The target is PduH protein from Streptococcus.

Target sequence: MELAYTRKPTIRLIATDNAPADKVAQIGYGIEEEGIPFSLVSPDELSDPVSLAHVAATQSQLLVGIACDGRDAVLHYRNLPLEKFIYRIKDYSAIPDHVLRLFGSNAARLVKGVPFKKSDLLETSF

Starting binder sequence: NKRELKRLKRKAKRLRRKIQRYEKEGKSRKVIIKAILEFFKALQELSEKFGADVLDDFIKYFFFQ

Predicted complex (target, then binder):
């Protein structure tokens, strides 16, 4: 039983019920390629995707959160103001899989302290 | 105070280099995650003591290169 009782530090990924599971999986593969663990959960309460990503970051012992709803994927960090998301992909279900893996890789890179991989398809508040 | 900010910035830079070195050396996942958590503690301390503006500049410096 892999296990609500373990305090394993993970990136927290919150996915809503209408998030496309195959695209969420691609983000997860990007995180795994960098060797960083993540946990995938449903939201306690629905909110806009930027707020939800910040919630995920507050739940993460690695301080990094991702939210995926039916339209947007957002990467956030616990210690940033709510509006200062790191990256967002609008309408991510239409985005090539390698960009989704790059987005997931950047969540892991945030954890590792290494520079992000760049893509014009990733919006940033920075 | 300026001395504490300078100390924390140097600590964060040192911890980042340690993480990069450990990855190049093929250290175990557990050893690398421990170093990562030390780096995050340094960043959290910067945010708590000197505010989000300093953290924002650090995020730009370390990640958006």
């Amino acid at each position: 039983m892999e296990l609500a009782y373990t305090r394993k530090p993970t990136i927290r990924l919150i996915a809503t019920d209408n998030a496309p599971a195959d695209k969420v999986a691609q983000i997860g593969y990007g995180i795994e390629e960098e060797g960083i663990p993540f946990s995938l959960v449903s939201p306690d309460e629905l909110s806009d995707p930027v707020s939800l990503a910040h919630v995920a970051a507050t739940q993460s012992q690695l301080l990094v959160g991702i939210a995926c709803d039916g339209r947007d994927a957002v990467l956030h960090y616990r210690n940033l103001p709510l509006e200062k998301f790191i990256y967002r992909i609008k309408d991510y279900s239409a985005i090539p899989d390698h960009v989704l893996r790059l987005f997931g890789s950047n969540a892991a890179r945030l954890v590792k302290g290494v520079p992000f991989k760049k893509s014009d398809l990733l919006e940033t508040s920075f | 105070n300026k001395r504490e900010l300078k100390r924390l910035k140097r600590k964060a830079k040192r911890l980042r280099r340690k993480i990069q070195r450990y990855e190049k050396e093929g250290k175990s996942r557990k050893v690398i995650i421990k170093a990562i958590l030390e780096f995050f503690k340094a960043l959290q301390e910067l945010s708590e003591k000197f505010g989000a503006d300093v953290l924002d500049d650090f995020i730009k410096y370390f990640f958006f290169q």

All structures and binding outcomes here were predicted by computation, and none has been measured.

## Candidate 1: L55M and Q65R

Built from the starting binder, the L55M and Q65R variant was predicted to bind about as well. On helix 3, L55 had rested against target N79 and L80, whereas methionine only grazed them and Y77. Position 65 still hydrogen-bonded to target K118 through its backbone, which needs no particular side chain. Binder R16 and R29 lost hydrogen bonds to the target backbone. Neither swap was kept.

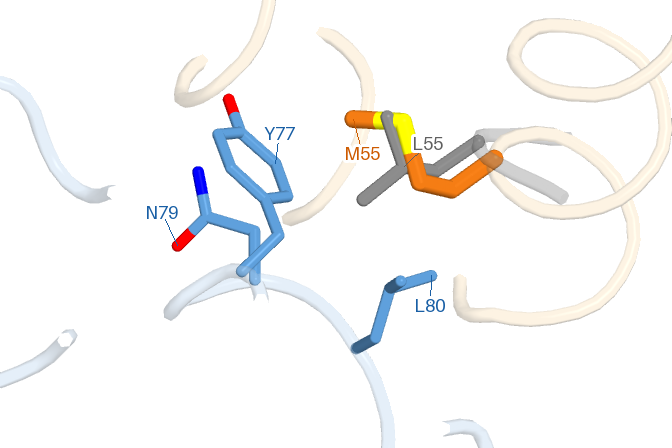
L55M beside target Y77, N79 and L80, with the old side chain in gray, the new one in orange and target residues in blue. These views use one predicted model apiece and draw its polar contacts as dashes; some don't hold up in repeat predictions, and the text doesn't count them.

## Candidate 2: L37V

For L37V, the computed binding was essentially unaltered. L37, on helix 2, had only brushed target Q61 and L62, and the shorter valine made no lasting contact. Such a marginal contact was apparently worth little, and the starting binder remained the working design.

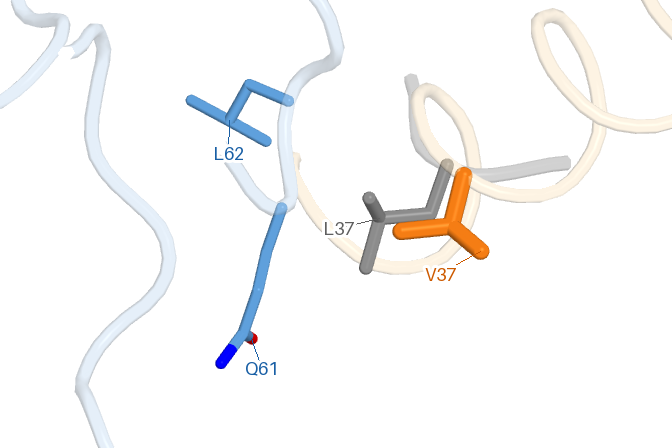
L37V with target Q61 and L62.

## Candidate 3: L46I

Modelled with the target, the L46I variant appeared to be a much stronger binder. Neither side chain at this helix 2 position made sustained contact with the target. Elsewhere, binder I59 gained contact with target L80 and binder F62 with target G113, while binder K60 left target F126. Isoleucine branches closer to the backbone than leucine, so it may have adjusted how the helices sat together. This became the working design.

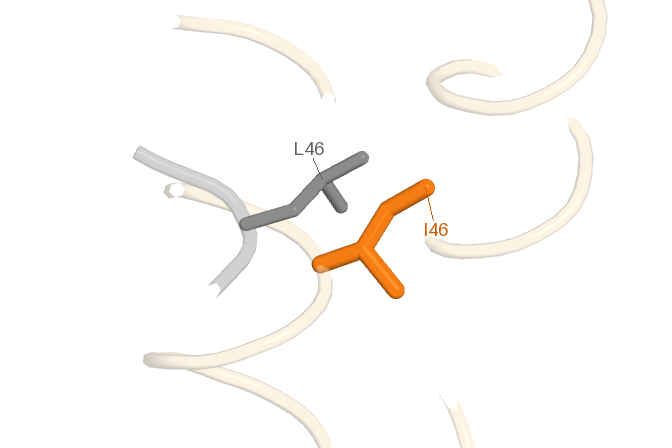
L46I, with no target residue close enough to be drawn.

## Candidate 4: I59V and Q65I

With I59V and Q65I, predicted binding weakened sharply. I59 had reached from helix 3 to a hydrophobic patch of target Y77, L80 and F126, and Q65 had made its backbone bond to K118. The variant could not be placed reliably on the target, so its contacts are unknown. Valine may have been too short for the patch, but neither swap was tested alone. Both were dropped.

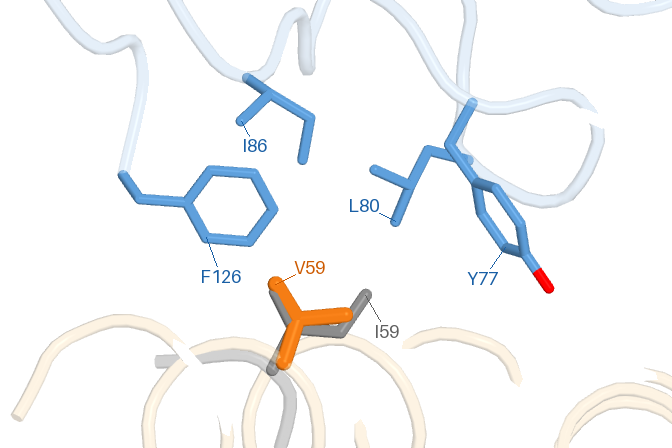
I59V with target Y77, L80, I86 and F126.

## Candidate 5: V31E

The predicted outcome of V31E was no real change in binding. Neither valine nor glutamate at this helix 2 position engaged the target, which probably explains why the new charge was tolerated. Binder Q65 picked up contact with target P115, but the swap was not kept.

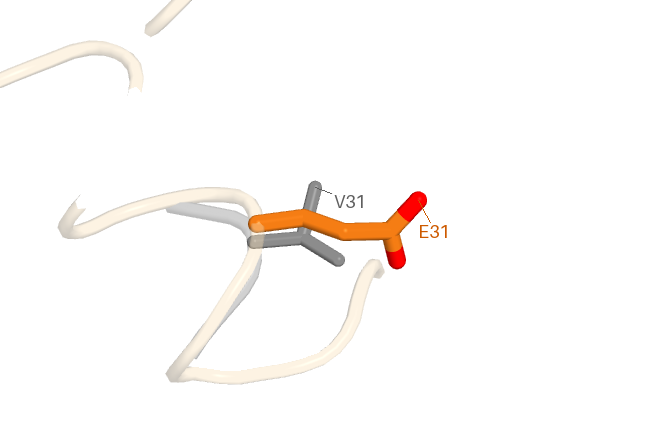
V31E, with no target residue near enough to show.

## Candidate 6: R29Y

The R29Y variant was expected to bind far more weakly than the working design. R29, on helix 2, had lain against target P37, close to the like charge of K8. Tyrosine removed that repulsion, touched both residues and hydrogen-bonded to the backbone of target P9. These apparent gains do not explain the result, although binder I59 did lose target L80. Arginine stayed.

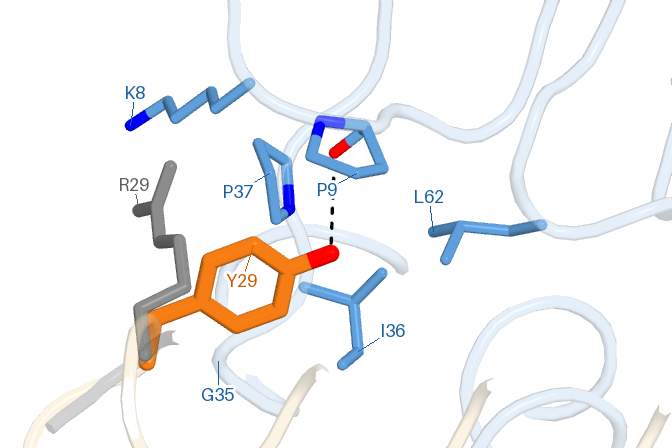
R29Y with target K8, P9, G35, I36, P37 and L62.

## Candidate 7: F39M

For F39M, the computation gave much weaker binding. F39, on helix 2, had lain against target G113, and methionine did too, so the contacts alone do not account for the drop. Glycine leaves the backbone exposed, and a flat, rigid ring may cover it better than a flexible chain. The swap was discarded.

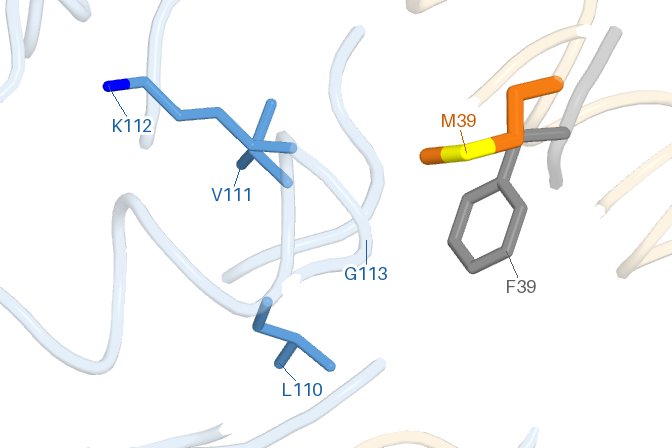
F39M with target L110, V111, K112 and G113.

## Candidate 8: F39S

In the modelled complex, F39S looked like a far weaker binder. The small, polar serine lost target G113, while binder F40 lost target Y77 and binder F64 lost target T124. Together with the methionine result, this suggested that the ring itself mattered, perhaps also as a support for neighbouring side chains. F39 was retained.

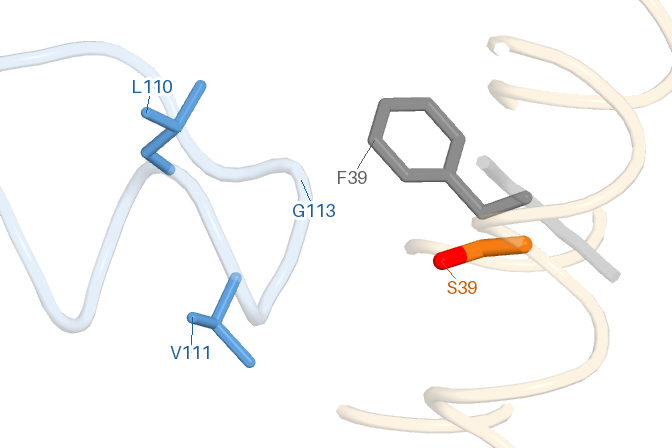
F39S with target L110, V111 and G113.

## Candidate 9: Q20H and F40H

With Q20H and F40H, predicted binding improved. On helix 1, H20 settled against target V114, which glutamine had only skimmed. On helix 2, H40 kept phenylalanine's contacts with target L63, Y77 and V111, and added hydrogen bonds to Y77 and the backbone of L110 and V111. Histidine offers a flat ring with polar nitrogens, which plausibly suited this partly polar site.

Binder Q44 also gained target N79, while binder R16, I19 and F62 lost target P115, K112 and G113, respectively. The credit cannot be divided between the swaps, and both entered the working design.

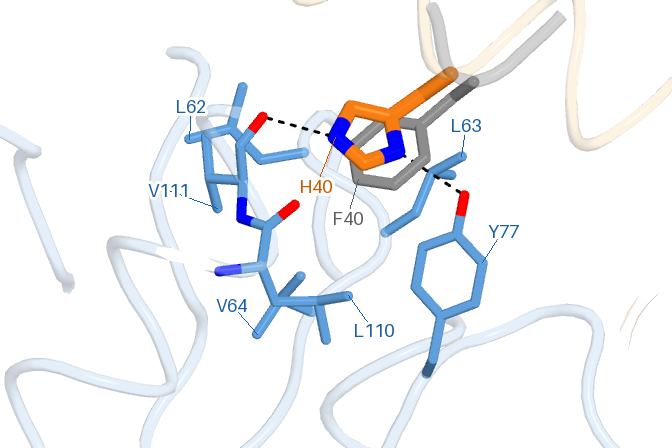
F40H with target L62, L63, V64, Y77, L110 and V111.

## Candidate 10: E23L and F63R

The predicted outcome of E23L and F63R was a large loss of binding. E23, on helix 1, had formed a salt bridge with target K112. F63, on helix 3, had nestled among target L110, G113, V114 and F116, sharing a backbone hydrogen bond with F116. The variant bound in a different orientation, with L23 against target P81, K84 and F126, and R63 disengaged. Losing either anchor could have caused this, and neither swap was kept.

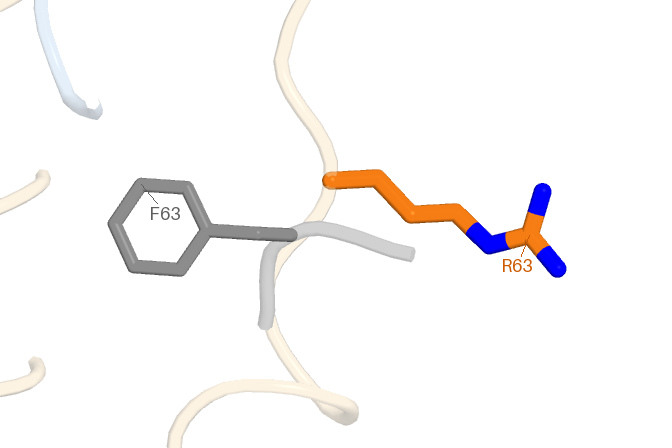
F63R, with the old binder laid onto the new pose and no target residue close enough to be drawn.

## Candidate 11: A52D

Built from the working design, the A52D variant was predicted to be the stronger binder. Aspartate touched target P81 from helix 3, just as alanine had. Farther away, binder I33 gained target L62 and binder I36 gained target K112. No new salt bridge appeared, so the benefit may have come from slightly different seating on the target. A52D was carried forward.

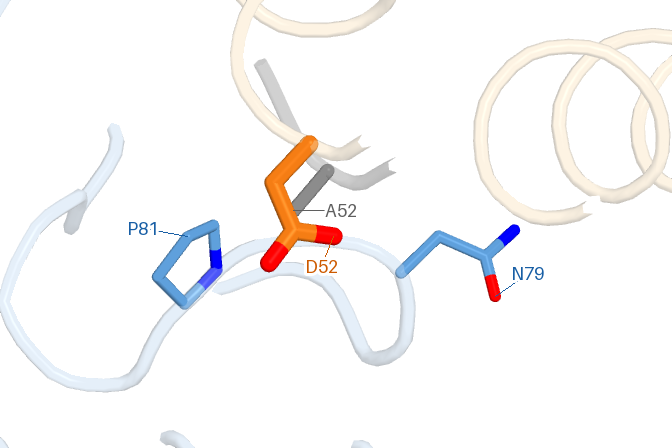
A52D with target N79 and P81.

## Candidate 12: R16Y

For R16Y, computed binding was far weaker. From helix 1, R16 had hydrogen-bonded to the backbone of target G113 and lain along G113 and P115. Tyrosine kept only the G113 contact, without the bond. Arginine's long, flexible chain and hydrogen-bond donors probably suited this loop better, and it stayed.

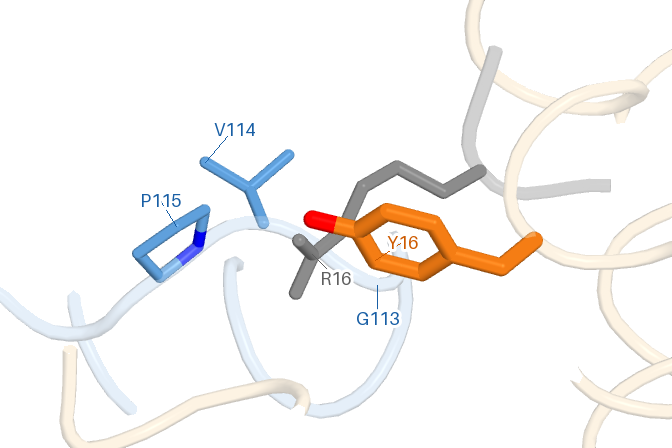
R16Y with target G113, V114 and P115.

## Candidate 13: I33W and F63S

Modelled on the target, the I33W and F63S variant seemed a much weaker binder. On helix 2, the bulky W33 kept isoleucine's contact with target P9 but lost L62. S63 retained the backbone bond and contact with target F116, but gave up L110, G113 and V114. Binder H40 also lost its bond to target L110. Removing the F63 ring is a plausible cause, though tryptophan may have contributed. Both swaps were dropped.

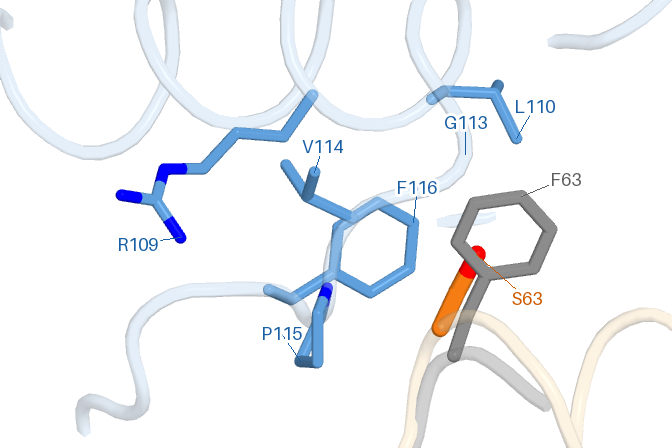
F63S with target R109, L110, G113, V114, P115 and F116.

## Candidate 14: E23D

With E23D, predicted binding weakened. Aspartate kept the negative charge but lost both the salt bridge and the contact with target K112, and binder I36 lost K112 too. A side chain one carbon shorter apparently could not reach the lysine, so glutamate stayed.

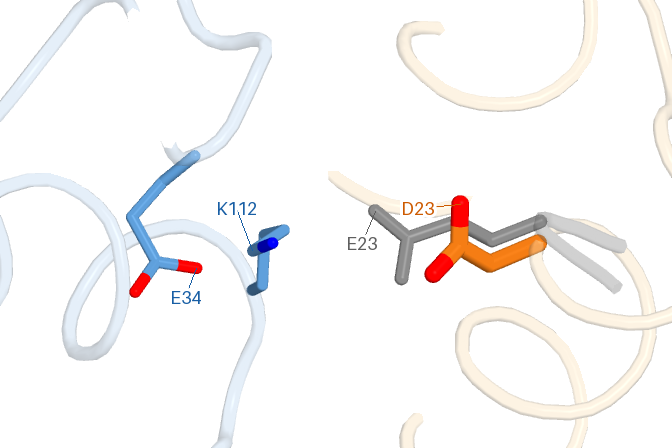
E23D with target E34 and K112.

## Candidate 15: F64G

The computed outcome of F64G was a large drop in binding. F64, in the binder's tail, had sat among target Y87, F116, T124 and F126. Glycine gave up all of these and took over Q65's backbone bond to target K118. New contacts from binder Q44 to target L63 and binder S47 to target N79 apparently could not make up for the vacated aromatic site. The swap was rejected.

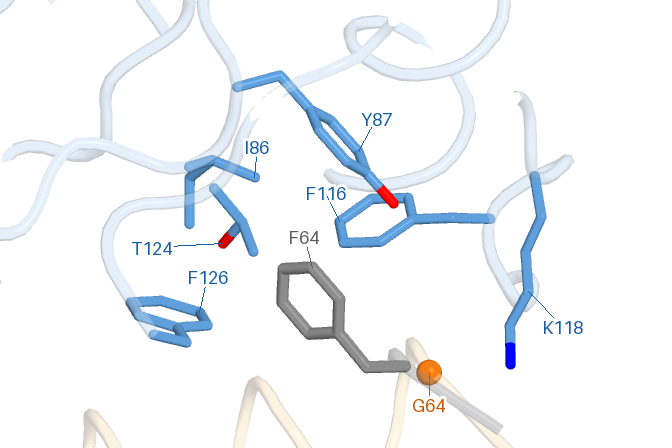
F64G with target I86, Y87, F116, K118, T124 and F126.

## Candidate 16: F64Y

The F64Y variant was expected to bind more weakly than the working design. Tyrosine preserved the ring's contacts and added hydrogen bonds to target T124 and the backbone of target I86, while binder I36 lost target K112. The loss was milder than with glycine, which fits a need for the ring. Burying a hydroxyl may have cost more than its bonds returned, and F64 remained.

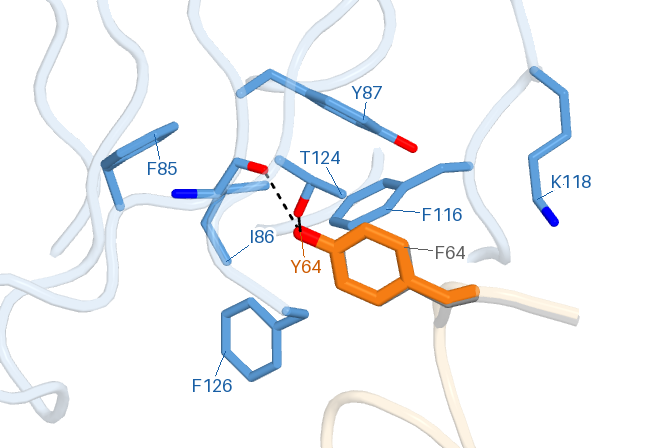
F64Y with target F85, I86, Y87, F116, K118, T124 and F126.

## Candidate 17: I36Y and D56K

For I36Y and D56K, computed binding was about the same. On helix 2, Y36 kept isoleucine's contacts with target V111 and K112 and also reached the target's own I36. On helix 3, K56 touched target K84 and F126 as aspartate had, despite the reversed charge. Both positions may be tolerant, or the effects may have cancelled. Neither swap was kept.

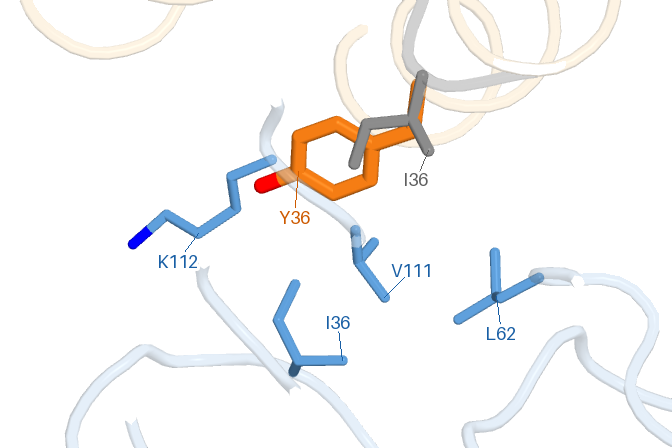
Binder I36Y with target I36, L62, V111 and K112.

## The final design

The best design overall was candidate 11, carrying Q20H, F40H, L46I and A52D. It was predicted to bind far better than the starting binder, with a confidently modelled interface.

Final sequence: NKRELKRLKRKAKRLRRKIHRYEKEGKSRKVIIKAILEFHKALQEISEKFGDDVLDDFIKYFFFQ

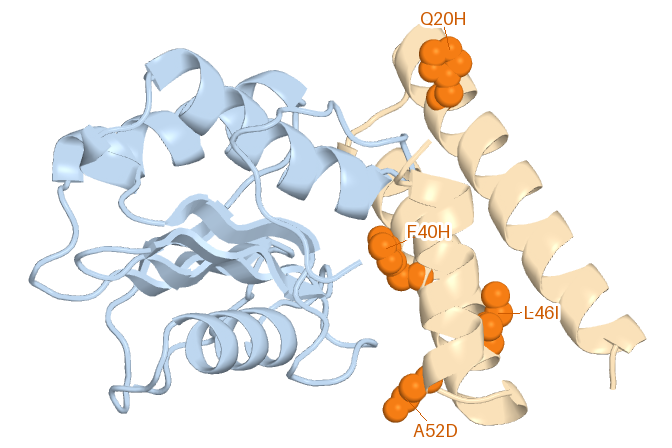
The whole final complex, with the target in pale blue, the binder in pale orange and side chains that differ from the start as orange spheres.

## What this target wants

The predictions favor a binder that grips the target stretch from L110 to F116 and covers the aromatic patch around Y87 and F126. Single swaps supported arginine at binder position 16 for the G113 backbone, glutamate at 23 to reach K112, phenylalanine at 39 over G113, and phenylalanine at 64 in the aromatic patch. They also favored isoleucine at 46, aspartate at 52 and arginine at 29, for less direct reasons.

Paired swaps gave less certain support for histidines at binder positions 20 and 40, isoleucine at 59 against target Y77, L80 and F126, and phenylalanine at 63 beside target L110 and F116. Binder positions 31 and 37 tolerated the changes tried.

The predictions argue against shortening E23, removing the ring of F39 or F64, or putting tyrosine at 16, 29 or 64. Extra hydrogen bonds did not guarantee better predicted binding, and the largest gain came from a residue with no lasting target contact.